Interviewer: The target is a heavy-metal transporter from Bacilli, with this sequence: MMKYLQIVVIDGMNCSRCASKVRNALEAEPTVSVKIVDLARGTVTFDADSKLTLTFLNQLLKNTKYTVTRDISI

The starting binder is this nanobody: EVQLVESGGGLVKPGGSLRLSCAASGFTVSRHLMAWFRQAPGKEREFVSAIATDDWTPYVDSVKGRFTISRDNAKNSLYLQMNSLRAEDTAVYYCAANIYDESTGSGSMYWGQGTLVTVSS

Structure prediction before any mutation:
Amino acid sequence: MMKYLQIVVIDGMNCSRCASKVRNALEAEPTVSVKIVDLARGTVTFDADSKLTLTFLNQLLKNTKYTVTRDISI
Amino acid sequence: EVQLVESGGGLVKPGGSLRLSCAASGFTVSRHLMAWFRQAPGKEREFVSAIATDDWTPYVDSVKGRFTISRDNAKNSLYLQMNSLRAEDTAVYYCAANIYDESTGSGSMYWGQGTLVTVSS
């Protein structure tokens, strides 16, 4: 089974409910499984069936205040 | 070509410690996201920890404060120091690497064959 693990920086996660909102938005893509939301560092660790681009991730977040700014897994 | 070989598993009593090693060949450990996963009997493989190329180290809550991921660039190896082991830590532990080829636009997670850790009184 091919999986690809990524860690991305997400701006806008400044509240206790942000973790569940970000998880829900990203997991709208069925292949995405969120592993960790780190509010203090502003990062999310997830895997998917392939590497996802910042553009695609931001499309998943389009109706939210959250923005993926960097992929720090490379 | 790409190869990951885990070692260091064994039988340990609760409260004990083990250090797992993962020797990598075919790529440079420091240039890739490296991770540990584990799979307990009858369960799906679960994420444990990762180390990013900038040395950020996320851990799942169940292991925070007890496990430490690290790498040694000179030995091209990844490690997991496991302290204060509990019965629920019993699993096969897998080393994993994300390898992305920019020239082909494709990437995969590569896995070792695993090393068994049994925590039992």

Designer: All the structures and outcomes we discuss are computed by a structural model, so they are plausible predictions that no measurement has confirmed.

Interviewer: Numbering sequentially along each chain, the first candidate carries Asn98Tyr in the binder's CDR3 loop. How does it fare?

Designer: It is a predicted loss. Asn98 rests against the target's Tyr4 and Leu5 and hydrogen-bonds to the Leu5 backbone, whereas the tyrosine variant cannot be placed with confidence. A long aromatic side chain probably cannot reproduce the short amide's bond in the same space. The starting design remains the incumbent, our best so far.

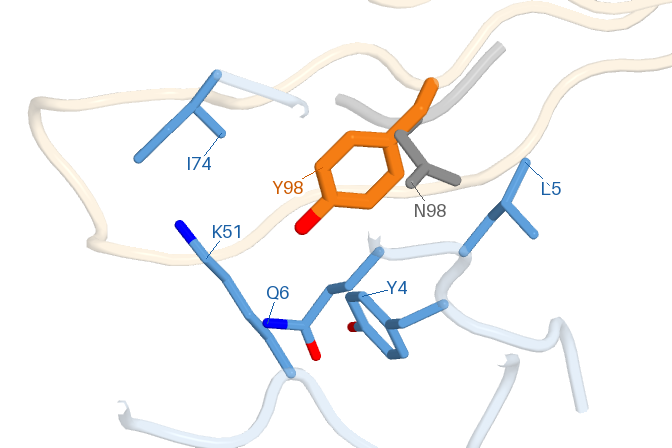
Asn98Tyr, with the old side chain in gray, the new one in orange, and the target's Tyr4, Leu5, Gln6, Lys51 and Ile74 in blue. These views use one predicted model apiece and draw its polar contacts as dashes; the discussion ignores those that don't recur across predictions.

Interviewer: What about Ser108Arg, in the same loop?

Designer: Predicted affinity is essentially unchanged, so serine stays. It only grazes the target's Met2, Lys3 and Tyr4. Arginine lies against Met2, but the cost of ordering such a flexible side chain may cancel any benefit.

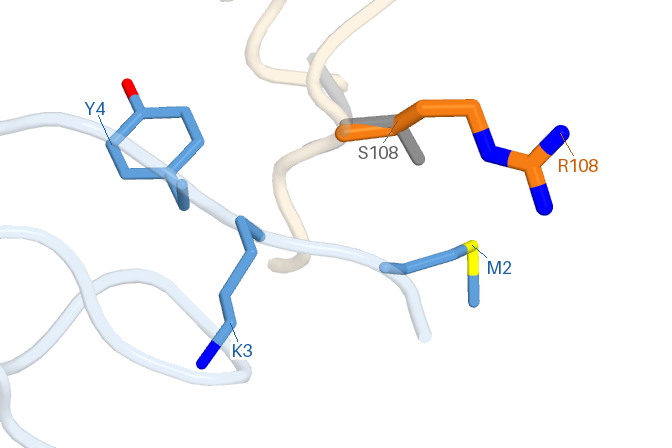
Ser108Arg beside the target's Met2, Lys3 and Tyr4.

Interviewer: And Gly107Lys, next door?

Designer: Predicted affinity falls sharply. Gly107 just brushes the target's Tyr4, and with lysine no reliable complex emerges. The loop may need glycine's small size, or the backbone angles that glycine adopts most easily.

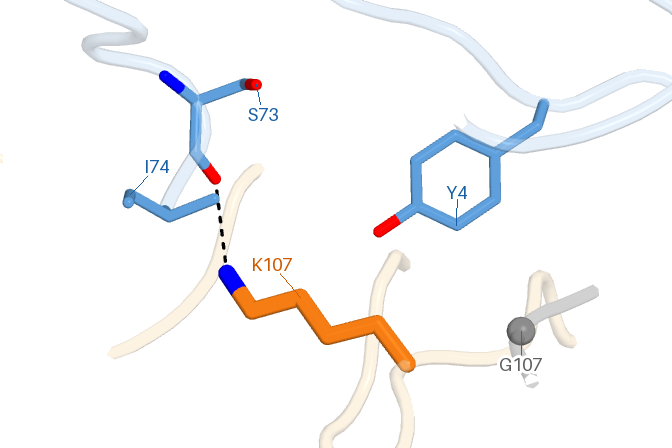
Gly107Lys with the target's Tyr4, Ser73 and Ile74.

Interviewer: What does Leu33Val do in CDR1?

Designer: It comes out behind in the prediction. Leu33 sits against the target's strand residues Leu5 and Ile7, as well as Ser73, while the valine candidate's placement is uncertain. Valine is also hydrophobic, but it is shorter and branches closer to the backbone, so it probably cannot span this patch.

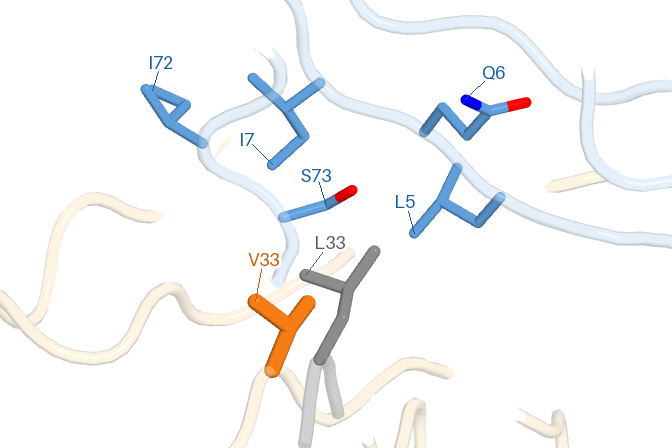
Leu33Val among the target's Leu5, Gln6, Ile7, Ile72 and Ser73.

Interviewer: How does Thr53Pro, in CDR2, compare?

Designer: That is a predicted gain, and it becomes the incumbent. Threonine leans on the target's Ile74 and hydrogen-bonds to its backbone; proline gives this up and only skims Ser73. The contacts do not explain the gain. Proline restricts the backbone, so it might favor a loop shape that suits the target.

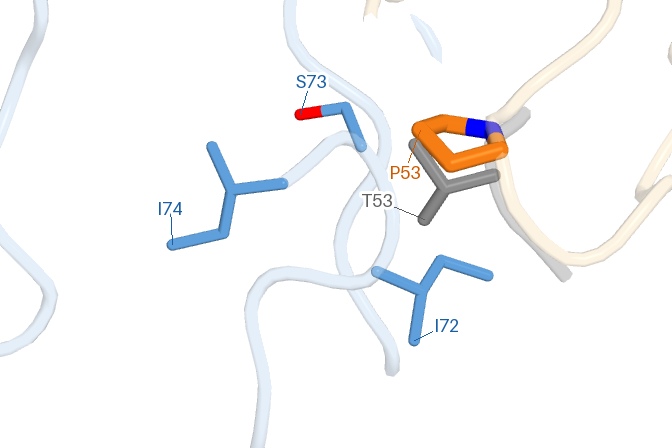
Thr53Pro near the target's Ile72, Ser73 and Ile74.

Interviewer: With Pro53 in place, what happens with Trp56Phe in the same loop?

Designer: Predicted affinity rises a great deal, and the substitution is carried forward. In the Pro53 design, Trp56 contacts the target's Arg41, Thr43 and Ile72. Phenylalanine keeps those partners and also meets Ile7. My inference is that the smaller ring settles more comfortably between the isoleucines and the nonpolar parts of threonine and arginine.

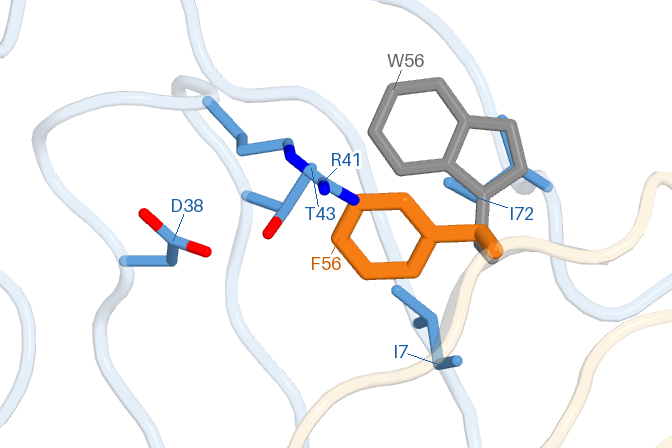
Trp56Phe with the target's Ile7, Asp38, Arg41, Thr43 and Ile72.

Interviewer: Staying in CDR2, how about Ala52Leu?

Designer: It is predicted to be harmful, so alanine stays. Alanine scarcely reaches the target's Ile7 and Ile72, and leucine presses against them. Elsewhere, the binder's Asn98 gains a hydrogen bond to target Tyr4, but binder residues Phe56, Pro58 and Asn98 lose their packing against target Thr43, Ile7 and Leu5, respectively. The added bulk seems to displace neighbors that already fit.

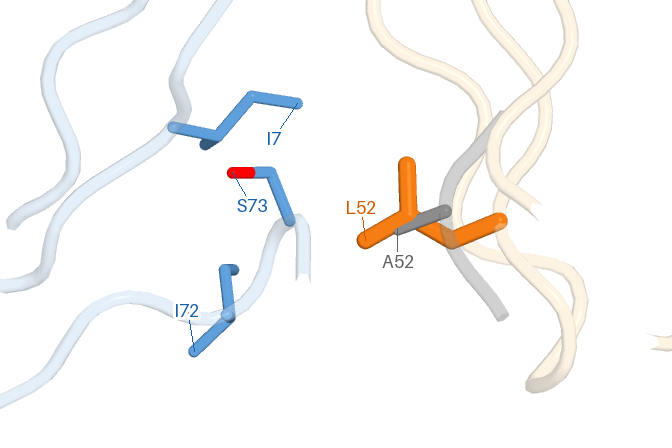
Ala52Leu beside the target's Ile7, Ile72 and Ser73.

Interviewer: Leu33Val comes up again, now alongside Pro53 and Phe56. What is the result?

Designer: A large predicted loss against the incumbent. Valine retains leucine's contact with the target's Ser73 but loses Leu5 and Ile7. That supports the idea that this position needs enough reach to cover the hydrophobic face of the strand.

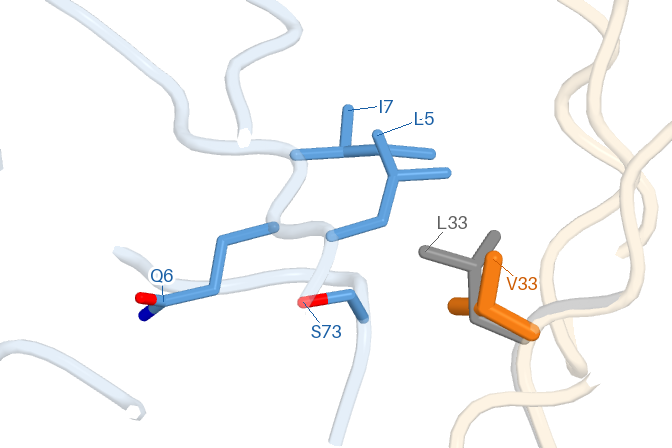
Leu33Val with the target's Leu5, Gln6, Ile7 and Ser73.

Interviewer: What does the prediction say about Asp54Glu in CDR2?

Designer: It comes out level and is not adopted. Asp54 forms a salt bridge with the target's Arg41 in the starting design, but in the incumbent it merely grazes Ile72. Glutamate, longer but equally charged, finds no lasting partner, which probably explains why the exchange matters little.

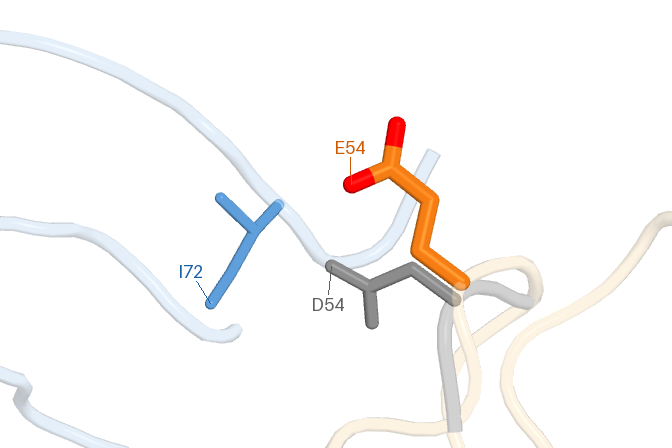
Asp54Glu and the target's Ile72.

Interviewer: And Pro58Lys, further along CDR2?

Designer: This candidate falls far behind in the prediction. Pro58 lies against the target's Ile7, and with lysine the model finds no dependable arrangement. A flexible, charged side chain is likely a poor replacement for a compact ring on a nonpolar surface.

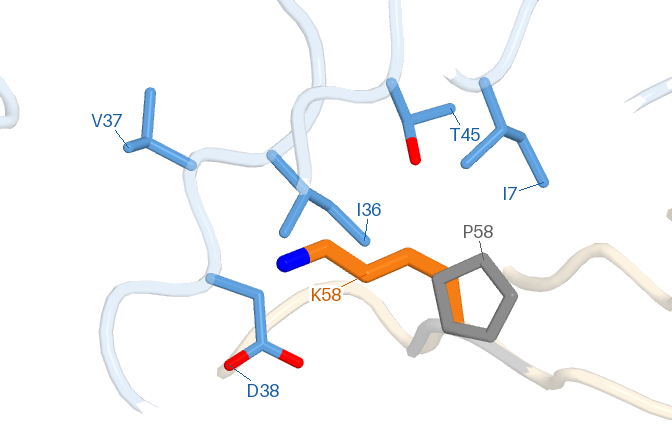
Pro58Lys, overlaid on the earlier design's pose, with the target's Ile7, Ile36, Val37, Asp38 and Thr45.

Interviewer: What about Pro58Trp at that position?

Designer: Again, predicted affinity drops steeply. Proline's defined contact with target Ile7 gives way to an uncertain binding mode. Since both a charged chain and a large aromatic do poorly, I suspect that proline's size or backbone constraint matters beyond hydrophobicity. Pro58 stays.

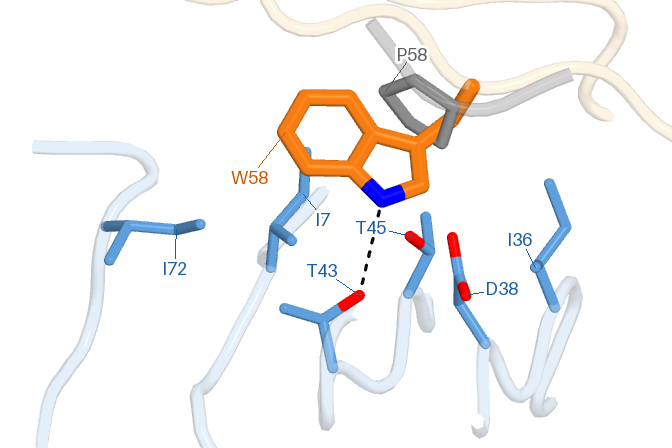
Pro58Trp among the target's Ile7, Ile36, Asp38, Thr43, Thr45 and Ile72.

Interviewer: Back in CDR3, how does Ser108Trp do?

Designer: It comes out ahead in the prediction and becomes the incumbent. Serine's glancing contacts with the target's Met2, Lys3 and Tyr4 are replaced by packing against Met2, although the binder's Met109 no longer rests on target Tyr4. Arginine also reaches Met2 without a gain, so the benefit may come from the broad, rigid face that tryptophan offers methionine.

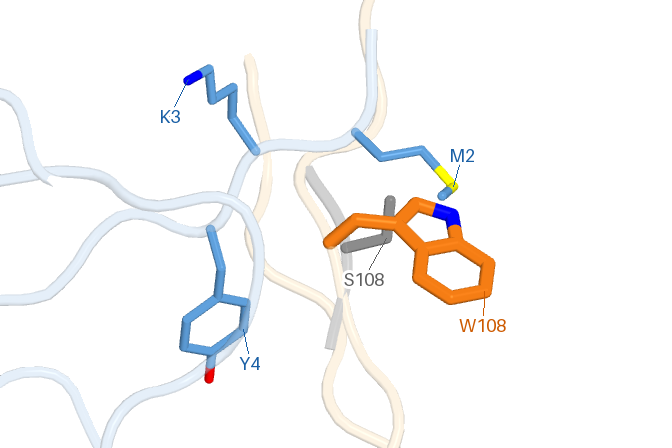
Ser108Trp beside the target's Met2, Lys3 and Tyr4.

Interviewer: With Trp108 carried forward, Phe56Trp restores the original CDR2 residue. What follows?

Designer: Predicted affinity falls, so Phe56 is kept. Either ring contacts the target's Ile7, Arg41, Thr43 and Ile72 here, so simply reaching Ile7 cannot explain phenylalanine's advantage. It is favored in both backgrounds, which suggests a better match of shape.

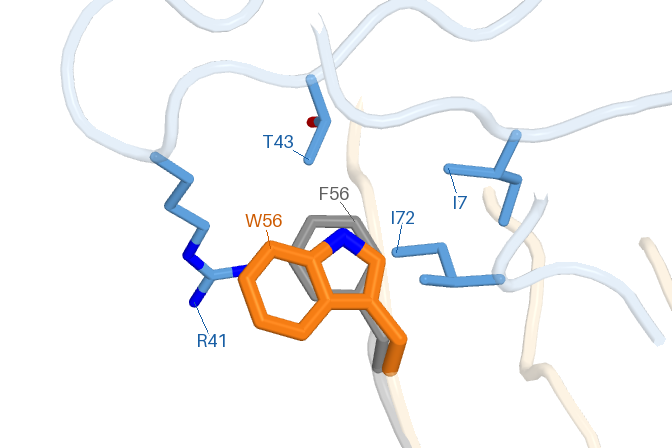
Phe56Trp with the target's Ile7, Arg41, Thr43 and Ile72.

Interviewer: What is the effect of Tyr100Phe in CDR3?

Designer: It is predicted to be harmless but no improvement, and the incumbent keeps tyrosine. Both side chains lie against the target's Tyr4 and Lys51. The ring apparently supplies the contact, with little help from the hydroxyl.

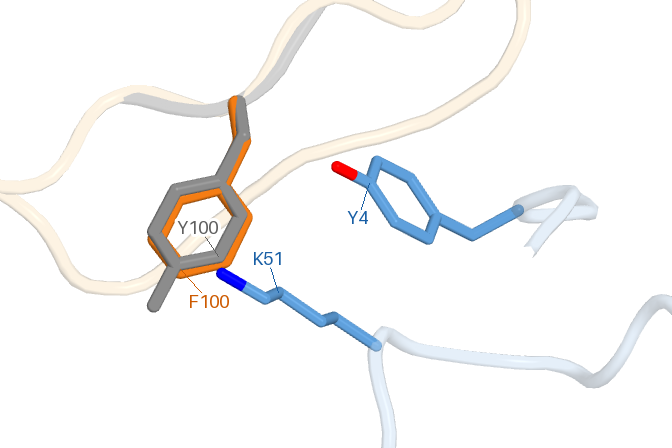
Tyr100Phe next to the target's Tyr4 and Lys51.

Interviewer: And Tyr59Lys, at the end of CDR2?

Designer: That substitution brings a predicted loss. Either residue makes only slight contact with the target's Ile36, but with lysine the backbone hydrogen bond between binder Thr57 and target Arg41 disappears. Tyrosine may therefore act indirectly, by holding the neighboring backbone in position.

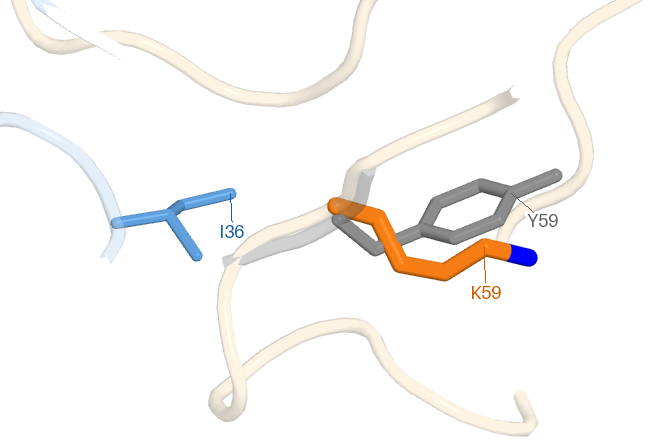
Tyr59Lys and the target's Ile36.

Interviewer: How does Ala35Leu in CDR1 turn out?

Designer: It is predicted to be very harmful. Ala35 lightly touches the target's Leu5, and the leucine candidate has no trustworthy placement. There is probably too little room for a larger side chain; a light contact need not mean there is a cavity to fill.

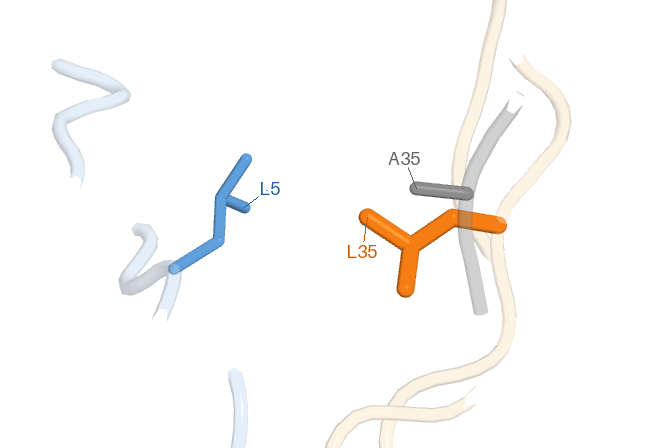
Ala35Leu near the target's Leu5.

Interviewer: What about Gly107Ala in CDR3?

Designer: It trails the incumbent in the prediction. Alanine's methyl group rests on the target's Tyr4, which glycine hardly reaches, so lost contact is not the explanation. Together with the lysine result, this suggests that the loop's preferred shape leaves little allowance for a side chain.

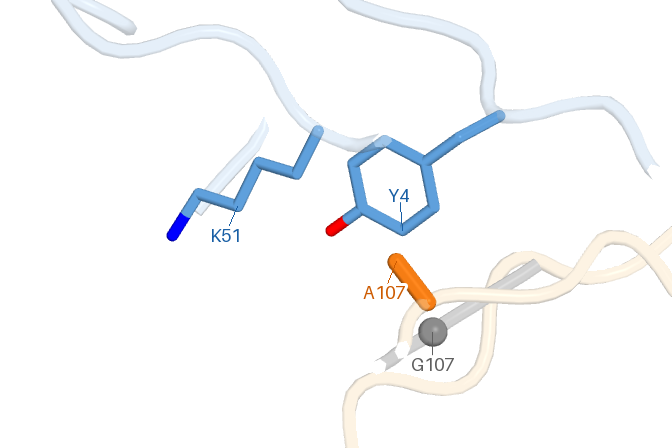
Gly107Ala with the target's Tyr4 and Lys51.

Interviewer: What happens with Leu33His in CDR1?

Designer: The predicted loss is large. Leucine covers the target's Leu5, Ile7 and Ser73, while histidine leaves the complex poorly defined. A flat, polar ring probably suits those aliphatic side chains badly. Taken with valine, it implies that both reach and nonpolar character matter.

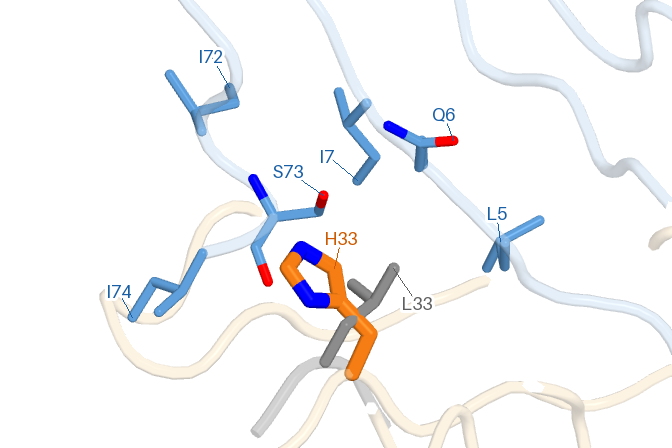
Leu33His among the target's Leu5, Gln6, Ile7, Ile72, Ser73 and Ile74.

Interviewer: And Gly107Ile, in CDR3?

Designer: It lands far behind in the prediction, so glycine stays. Isoleucine turns a faint touch on the target's Tyr4 into full packing, but the backbone hydrogen bond between binder Thr57 and target Arg41 is lost. Bulk here may shift the binder enough to disturb CDR2.

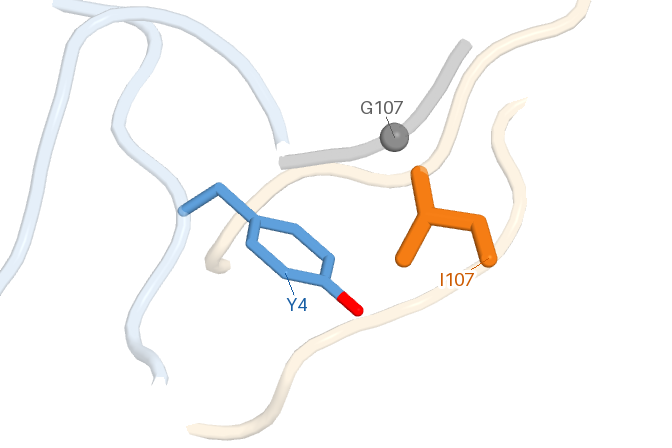
Gly107Ile beside the target's Tyr4.

Interviewer: Which design is best overall?

Designer: The one carrying Thr53Pro/Trp56Phe/Ser108Trp. It comes out far ahead of the start in the prediction, with a confidently modelled interface. Its sequence is: EVQLVESGGGLVKPGGSLRLSCAASGFTVSRHLMAWFRQAPGKEREFVSAIAPDDFTPYVDSVKGRFTISRDNAKNSLYLQMNSLRAEDTAVYYCAANIYDESTGSGWMYWGQGTLVTVSS

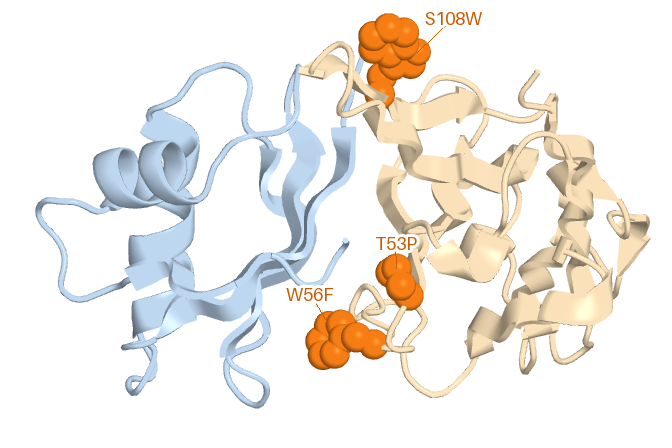
The whole final complex, with the target in pale blue, the binder in pale orange, and the Thr53Pro/Trp56Phe/Ser108Trp side chains as orange spheres.

Interviewer: So what does this target want from a binder?

Designer: The predictions favor closely fitted, nonpolar cover for its strands. The binder's Leu33 spans target Leu5 and Ile7, and its Phe56 and Pro58 also meet Ile7, with phenylalanine preferred to tryptophan at 56. The framework's Phe47 lies on target Leu5, Lys35, Ile36 and Thr45, and its Val60 on Ile36, though neither is varied.

Hydrogen bonds involving the backbone appear to align that surface: binder Asn98 with target Leu5, binder Met109 with target Lys3, and binder Thr57 with target Arg41, perhaps supported by the binder's Tyr59. Around these, the predictions favor proline at binder position 53 and tryptophan at 108, against target Met2. At 100, they accept either tyrosine or phenylalanine against target Tyr4 and Lys51.

They disfavor a shorter or polar residue at binder position 33, tyrosine at 98, lysine at 58 or 59, tryptophan at 58, and added bulk at Ala35, Ala52 or Gly107. At 52 and 107, a larger side chain can touch more of the target and still lower predicted affinity, so the predictions favor keeping those residues small.